The target is an EsaB/YukD family protein from Kitasatospora, or possibly one domain of it. Its site combines a patch of mostly hydrophobic strand residues with flanking loops rich in arginine and aspartate.

Target sequence: MTAQNPIPVVLATTMVTEQWDLELPDTVLVQSIIVKLIATPGMPFREQDDNGRRVPYRLMWREGDRFLNETETLAGAGVQPHDTLVMTRQARAGQAADAR

Starting binder, an 83-residue minibinder: SLNKKEAARLAQSLIDSPYEENDVITKEAIRDFIKRLKSYGFEAEFKESPSGKVAAVEFVYKNEKGEKVLQVLLYIPAEDIVN

Backbone model:
Amino acid sequence: MTAQNPIPVVLATTMVTEQWDLELPDTVLVQSIIVKLIATPGMPFREQDDNGRRVPYRLMWREGDRFLNETETLAGAGVQPHDTLVMTRQARAGQAADAR
Amino acid sequence: SLNKKEAARLAQSLIDSPYEENDVITKEAIRDFIKRLKSYGFEAEFKESPSGKVAAVEFVYKNEKGEKVLQVLLYIPAEDIVN
């Protein structure tokens, strides 16, 4: 993963013991960060679930106590170095429609 | 009882199953999901963050000795939950 304006973060998942120290670009859209994380070798993120449906991930910003919008940036949200971002899946109707 | 790997596989399967296929997550659907987790041997509960903006279903699998071998926090935006 290559970052151009990197900040250090802790990336976590819903499995409480899974986390990584990463550098992420703070000026790109959250949606772009998610796409790159799914594509990163060695990460446990899956493009499709066991039913063949696309897995919709979002980033939860722990220190800010909220989910990040896909169209904001880390800098725009105010994410600080060493903050924790949780890669979490959601179950929504768009998810089911995308999986067909 | 299940080991960590078996419990994680079961947890992933339950998370992958849609417990709400429509666009709305209700408190009833969350309650039903928690009941289902419990039926598979997990301890499960609903939690809210200090600001109330983030909710979670936390579930834990404990082995025969009572040791926690798996802990999962499935986060949900509070705004996605309909009362």

All structures and effects on binding were computed rather than measured. Each variant was made from, and compared with, the running best, initially the starting binder. Residues belong to the binder unless assigned to the target.

Per the model, Tyr75Gln probably did not alter affinity for the target. Tyr75, in the third strand, lay against target Met60, Phe67, Val86 and Thr88. Glutamine reached only Met60 and Phe67, suggesting that full coverage of this patch was dispensable. The swap was not kept.

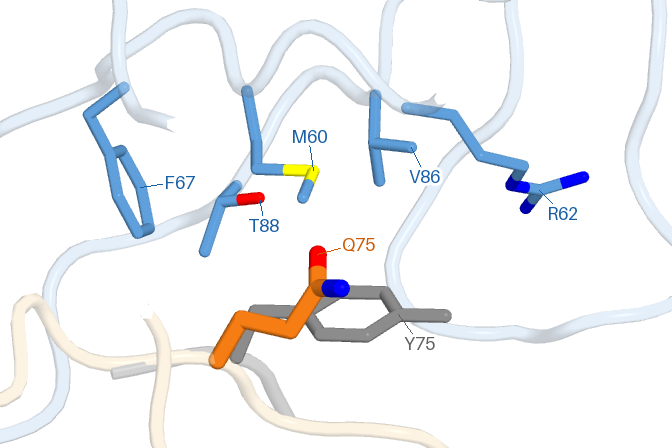
Tyr75Gln near target Met60, Phe67, Val86 and Thr88, with the old side chain gray, the new one orange and target residues blue. Dashes in these pictures mark polar contacts in a single prediction; the text goes by what most predictions agree on, which may be fewer bonds.

Together, Ser49Glu and Val72Ser were predicted to reduce binding sharply, and were discarded. Ser49, in a loop, had hydrogen-bonded to target Asp65, and Val72, in the third strand, had rested against target Thr14 and Met15. The variant could not be placed reliably on the target. Glutamate may have repelled Asp65, or serine may have weakened the strand's packing, but neither swap was tested alone.

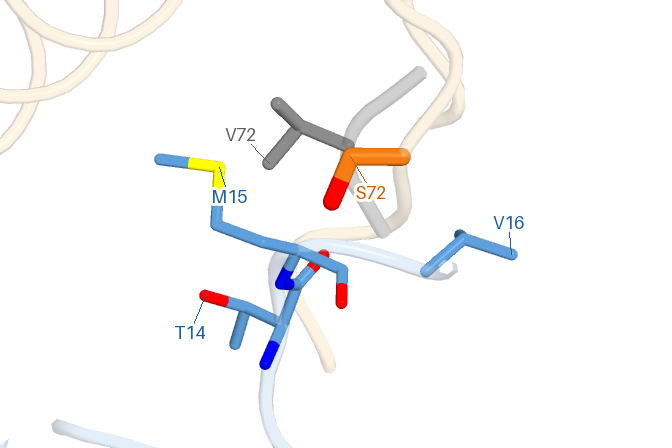
Val72Ser beside target Thr14, Met15 and Val16, with the variant laid onto the earlier pose.

Against the running best, Asp16Tyr was predicted to leave binding essentially unchanged. Asp16, in the first helix, formed salt bridges with target Arg46 and Arg89 but sat close to the like-charged target Asp50. Tyrosine instead leaned against Arg89, and the pose shifted. New packing and relief of repulsion may have offset the lost salt bridges. Asp16 was retained.

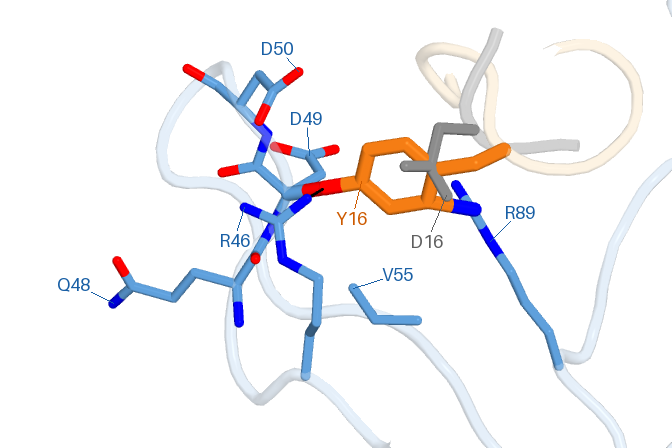
Asp16Tyr among target Arg46, Asp49, Asp50 and Arg89.

The variant with Ile25Val and Leu74Met bound better in the model and became the running best. Ile25, in a loop, had grazed target Ala91, whereas valine made no lasting contact. In the third strand, Leu74 had brushed target Thr14 and Arg89, and methionine brushed only Thr14. Asp16 gained packing against Arg89. These small changes did not readily explain the gain, and neither swap could be credited individually.

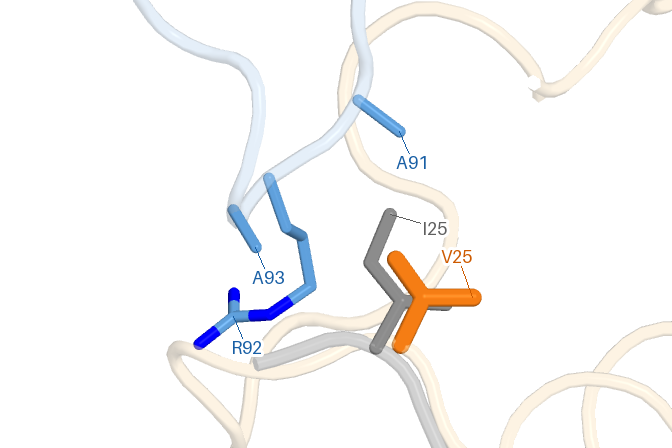
Ile25Val near target Ala91, Arg92 and Ala93.

Carrying Gln12Leu and Tyr19Leu, the binder formed a weaker predicted interaction, and the pair was dropped. Both positions lay in the first helix. Leu12 contacted target Met15 as glutamine had, but Leu19 only skimmed target Ala91, which tyrosine had covered. Asp16 also lost its packing against target Arg89. Removing the broad aromatic ring was a plausible cause, although Leu12 could have contributed.

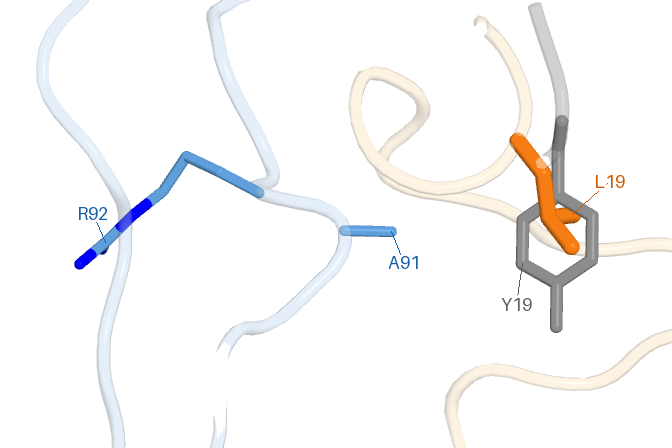
Tyr19Leu near target Ala91 and Arg92.

Gln12Leu with Tyr40Asn may have rendered the binder less potent, according to the model. The pose shifted, with position 12 moving from target Met15 to target Ala96 and Leu70 meeting Met15. Asp16 again stopped packing against target Arg89. Position 40, in the second helix, had no persistent target contact in either form, so any effect there was presumably indirect. Leu12 was common to this variant and the previous one but was never isolated. Neither swap was kept.

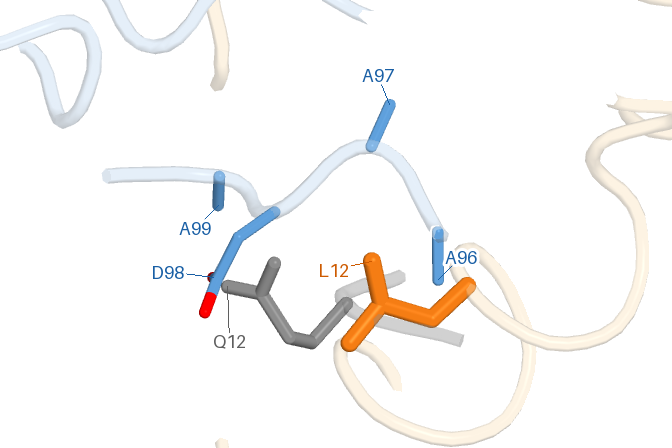
Gln12Leu near target Ala96, Ala97, Asp98 and Ala99, with the old binder laid onto the new pose.

Per the model, Pro18Phe probably boosted affinity greatly, and it joined Val25 and Met74 in the running best. Neither proline nor phenylalanine at this first-helix position held a stable contact with the target. Elsewhere, Lys4 gained a hydrogen bond to target Thr17, and Tyr19 both packed against target Arg89 and hydrogen-bonded to its backbone, while Asp16 lost its packing there. Proline lacks the amide hydrogen used in helical bonding, so replacing it may have let the helix present its other side chains more favorably.

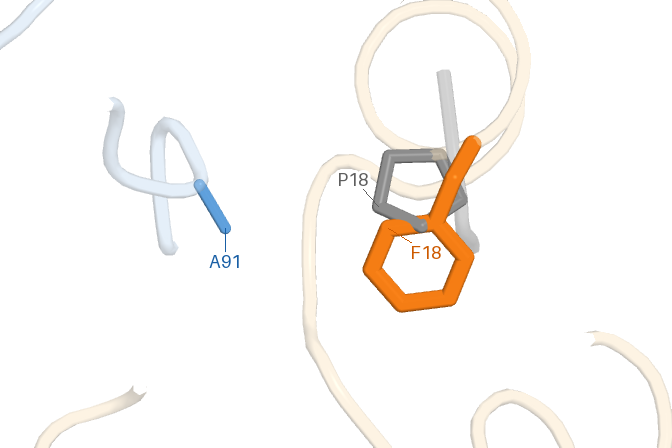
Pro18Phe with target Ala91.

In this binder, Asp23Ser did not appreciably alter predicted binding and was not adopted. Asp23, in a loop, made a salt bridge with target Arg53 and a backbone hydrogen bond with target Ala93. Serine preserved only the backbone bond, implying that the charge pair added little.

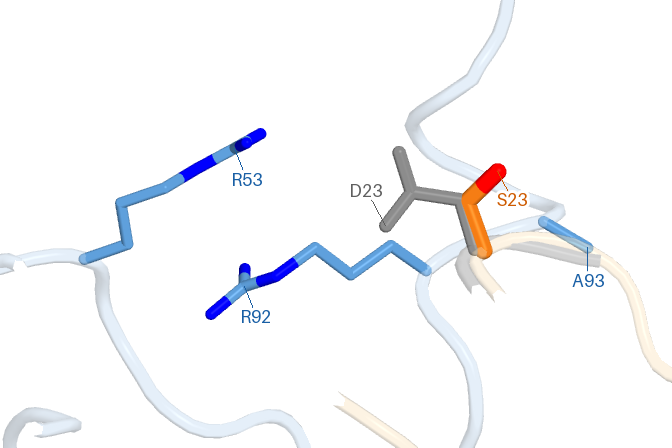
Asp23Ser near target Arg53, Arg92 and Ala93.

Against the running best, Pro50Ala with Val72Thr was predicted to give a poorer binder, and was set aside. Loop position 50 remained at the fringe of target Asp65. Val72 had sat against target Thr14, whereas threonine only grazed Thr14 and Met15. Lys4 lost its bond to target Thr17, and Gln12 and Leu70 left Met15. Asp23 gained a salt bridge with target Arg92, and Tyr75 reached Thr14. As with Ser72, a polar side chain may have suited this position poorly, although losing proline's rigidity could also have mattered.

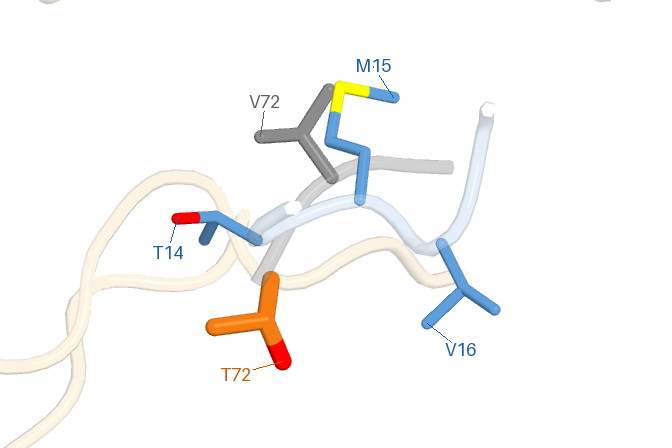
Val72Thr beside target Thr14, Met15 and Val16.

The Gln12Ile variant was computed to bind about as well as the running best, which stood. Isoleucine met target Met15 just as glutamine had, and Val72 replaced Leu70 against that residue. Extra hydrophobicity at position 12 thus appeared neither useful nor necessarily harmful.

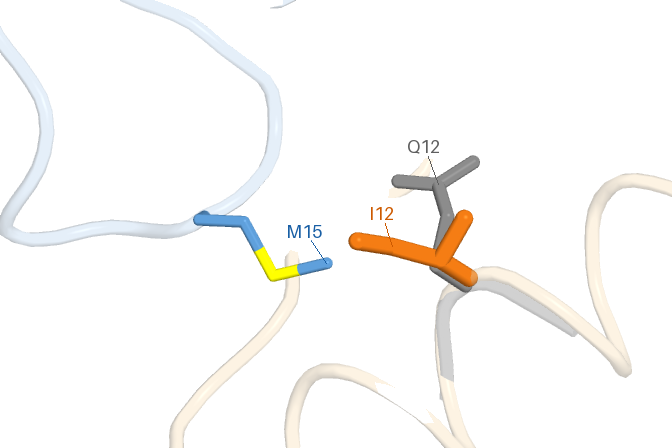
Gln12Ile beside target Met15.

Carrying Asp23Trp and Ile76Met, the binder formed a modelled interaction that roughly matched the running best. Tryptophan traded the salt bridge for packing against target Arg53 and Arg92, a common arrangement for aromatic rings, and kept the backbone bond to target Ala93. Met76, in the third strand, lightly touched target Phe67, like isoleucine, and also target Gln90, which Pro77 no longer contacted. Position 23 again seemed tolerant, and neither swap was retained.

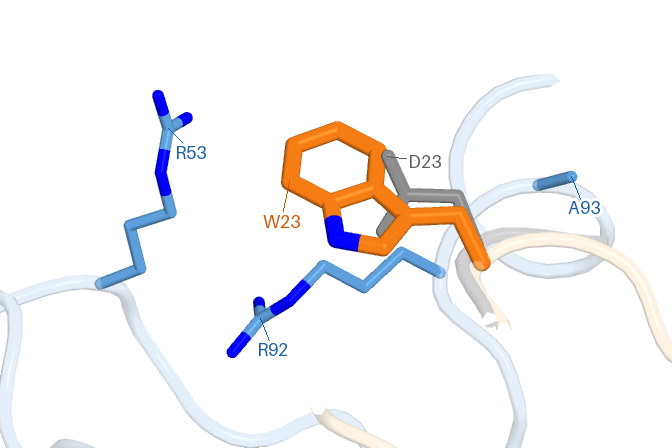
Asp23Trp near target Arg53, Arg92 and Ala93.

Val54Tyr was expected to leave the binder about equally potent and was not carried forward. Val54, in the second strand, nestled against target Met60, Arg66 and Phe67. Tyrosine kept Met60 and Phe67 and hydrogen-bonded to target Asp65, but Ser49 lost its bond to Asp65 and Ser51 lost some of its own. Asp80 gained a hydrogen bond to target Gln90, while Glu79 approached the like-charged target Asp98. Gains and losses apparently balanced.

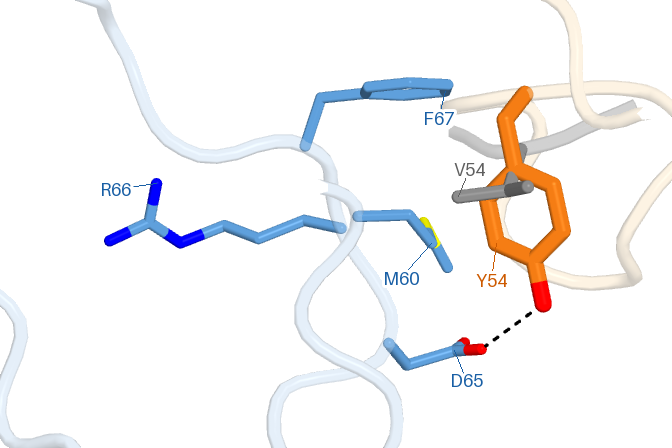
Val54Tyr among target Met60, Asp65, Arg66 and Phe67.

Per the model, Asn22Tyr with Gln71Leu probably did not change affinity, and the running best remained. Loop position 22 stayed in marginal contact with target Ala91. In the third strand, Leu71 reproduced glutamine's packing and backbone hydrogen bond with target Val16, as might be expected for main-chain pairing. Val72 additionally reached target Met15.

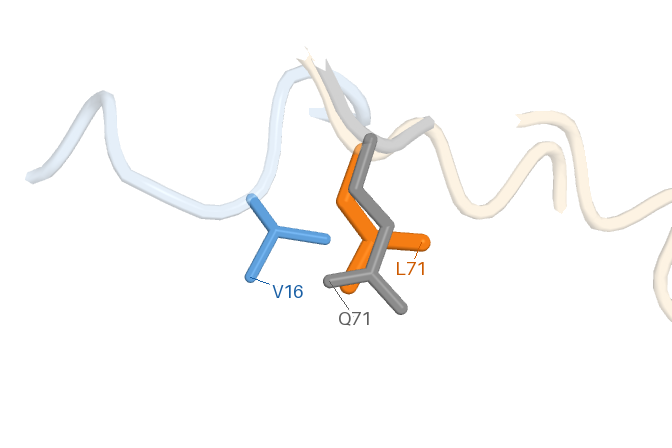
Gln71Leu beside target Val16.

In this binder, Ser51Asn with Tyr75Asp had little effect on predicted binding and was not kept. Asn51, in a loop, still hydrogen-bonded to target Asp65 through its side chain, but lost serine's packing and main-chain bond. Asp75 gave up target Val86, kept target Met60 and Phe67, and formed a salt bridge with target Arg62. Leu73 stopped packing against target Val16. The nearby arginine may have made a charge tolerable beside this hydrophobic patch.

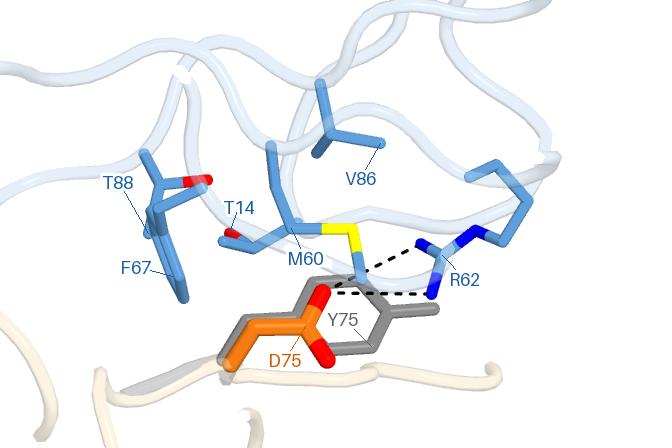
Tyr75Asp near target Met60, Arg62, Phe67 and Val86.

The variant with Tyr75Met and Ile76Trp bound comparably in the model and was not adopted. Methionine preserved tyrosine's contacts with target Met60, Phe67 and Val86 and added a backbone hydrogen bond to target Gln90. Trp76 remained peripheral, skimming target Phe67, Arg89 and Gln90. Asp23 gained a salt bridge with target Arg92, but Asp16 neared target Asp50 and Lys4 lost target Thr17. Val72 replaced Gln12 and Leu70 against target Met15. These exchanges seemingly cancelled out.

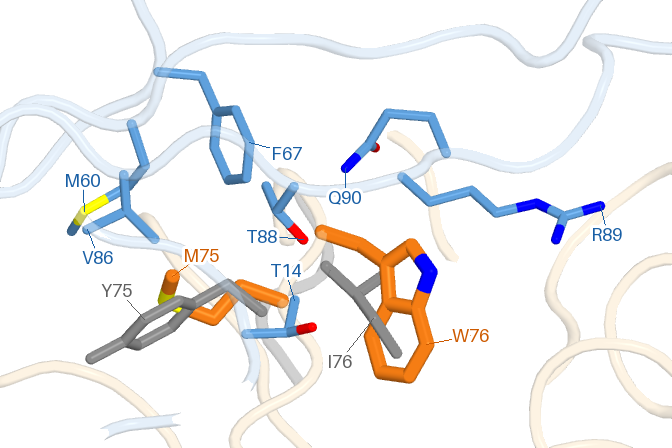
Tyr75Met and Ile76Trp near target Met60, Phe67, Val86, Arg89 and Gln90.

With Asn22Phe, the predicted interaction was about as strong as that of the running best, and the swap was left out. Phenylalanine, like asparagine and tyrosine, only brushed target Ala91, so a ring here apparently found little surface to bury.

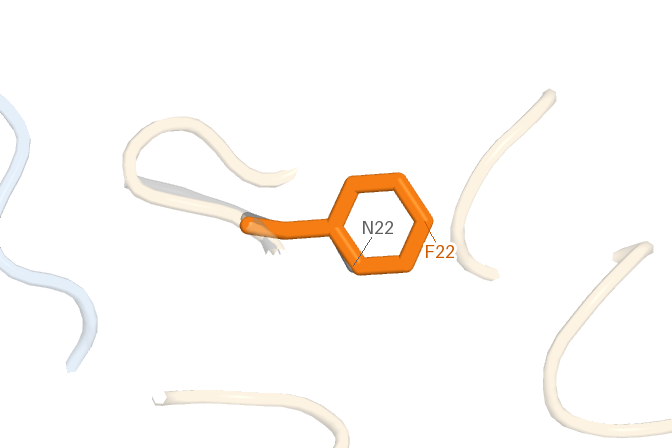
Asn22Phe, with no target residue close enough to be drawn.

The overall best design carried Pro18Phe, Ile25Val and Leu74Met. It had a confidently modelled interface and was predicted to bind far better than the starting binder.

Final sequence: SLNKKEAARLAQSLIDSFYEENDVVTKEAIRDFIKRLKSYGFEAEFKESPSGKVAAVEFVYKNEKGEKVLQVLMYIPAEDIVN

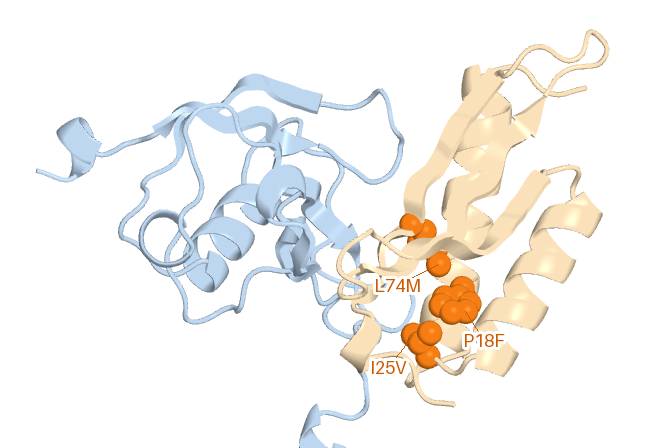
The final complex, with the target pale blue, the binder pale orange and side chains differing from the start as orange spheres.

For this target, the predictions favored a binder strand paired through the backbones of positions 71 and 73 with target Val16 and Thr14, with nonpolar valine at 72. Positions 54, 75 and 77 covered the patch around target Phe67, and small hydrogen-bonding residues at 49 and 51 met target Asp65. The first helix fared best with phenylalanine replacing proline at 18, and with tyrosine at 19 against target Arg89 to Ala91. Acidic residues at 16 and 23 complemented target arginines but were replaceable, and position 75 accepted aromatic, aliphatic, polar and acidic side chains. Added bulk at 22, 54 or 76 brought no predicted gain. On the less certain evidence of paired swaps, the predictions argued against serine or threonine at 72, glutamate at 49 beside target Asp65, and leucine at 12 or 19.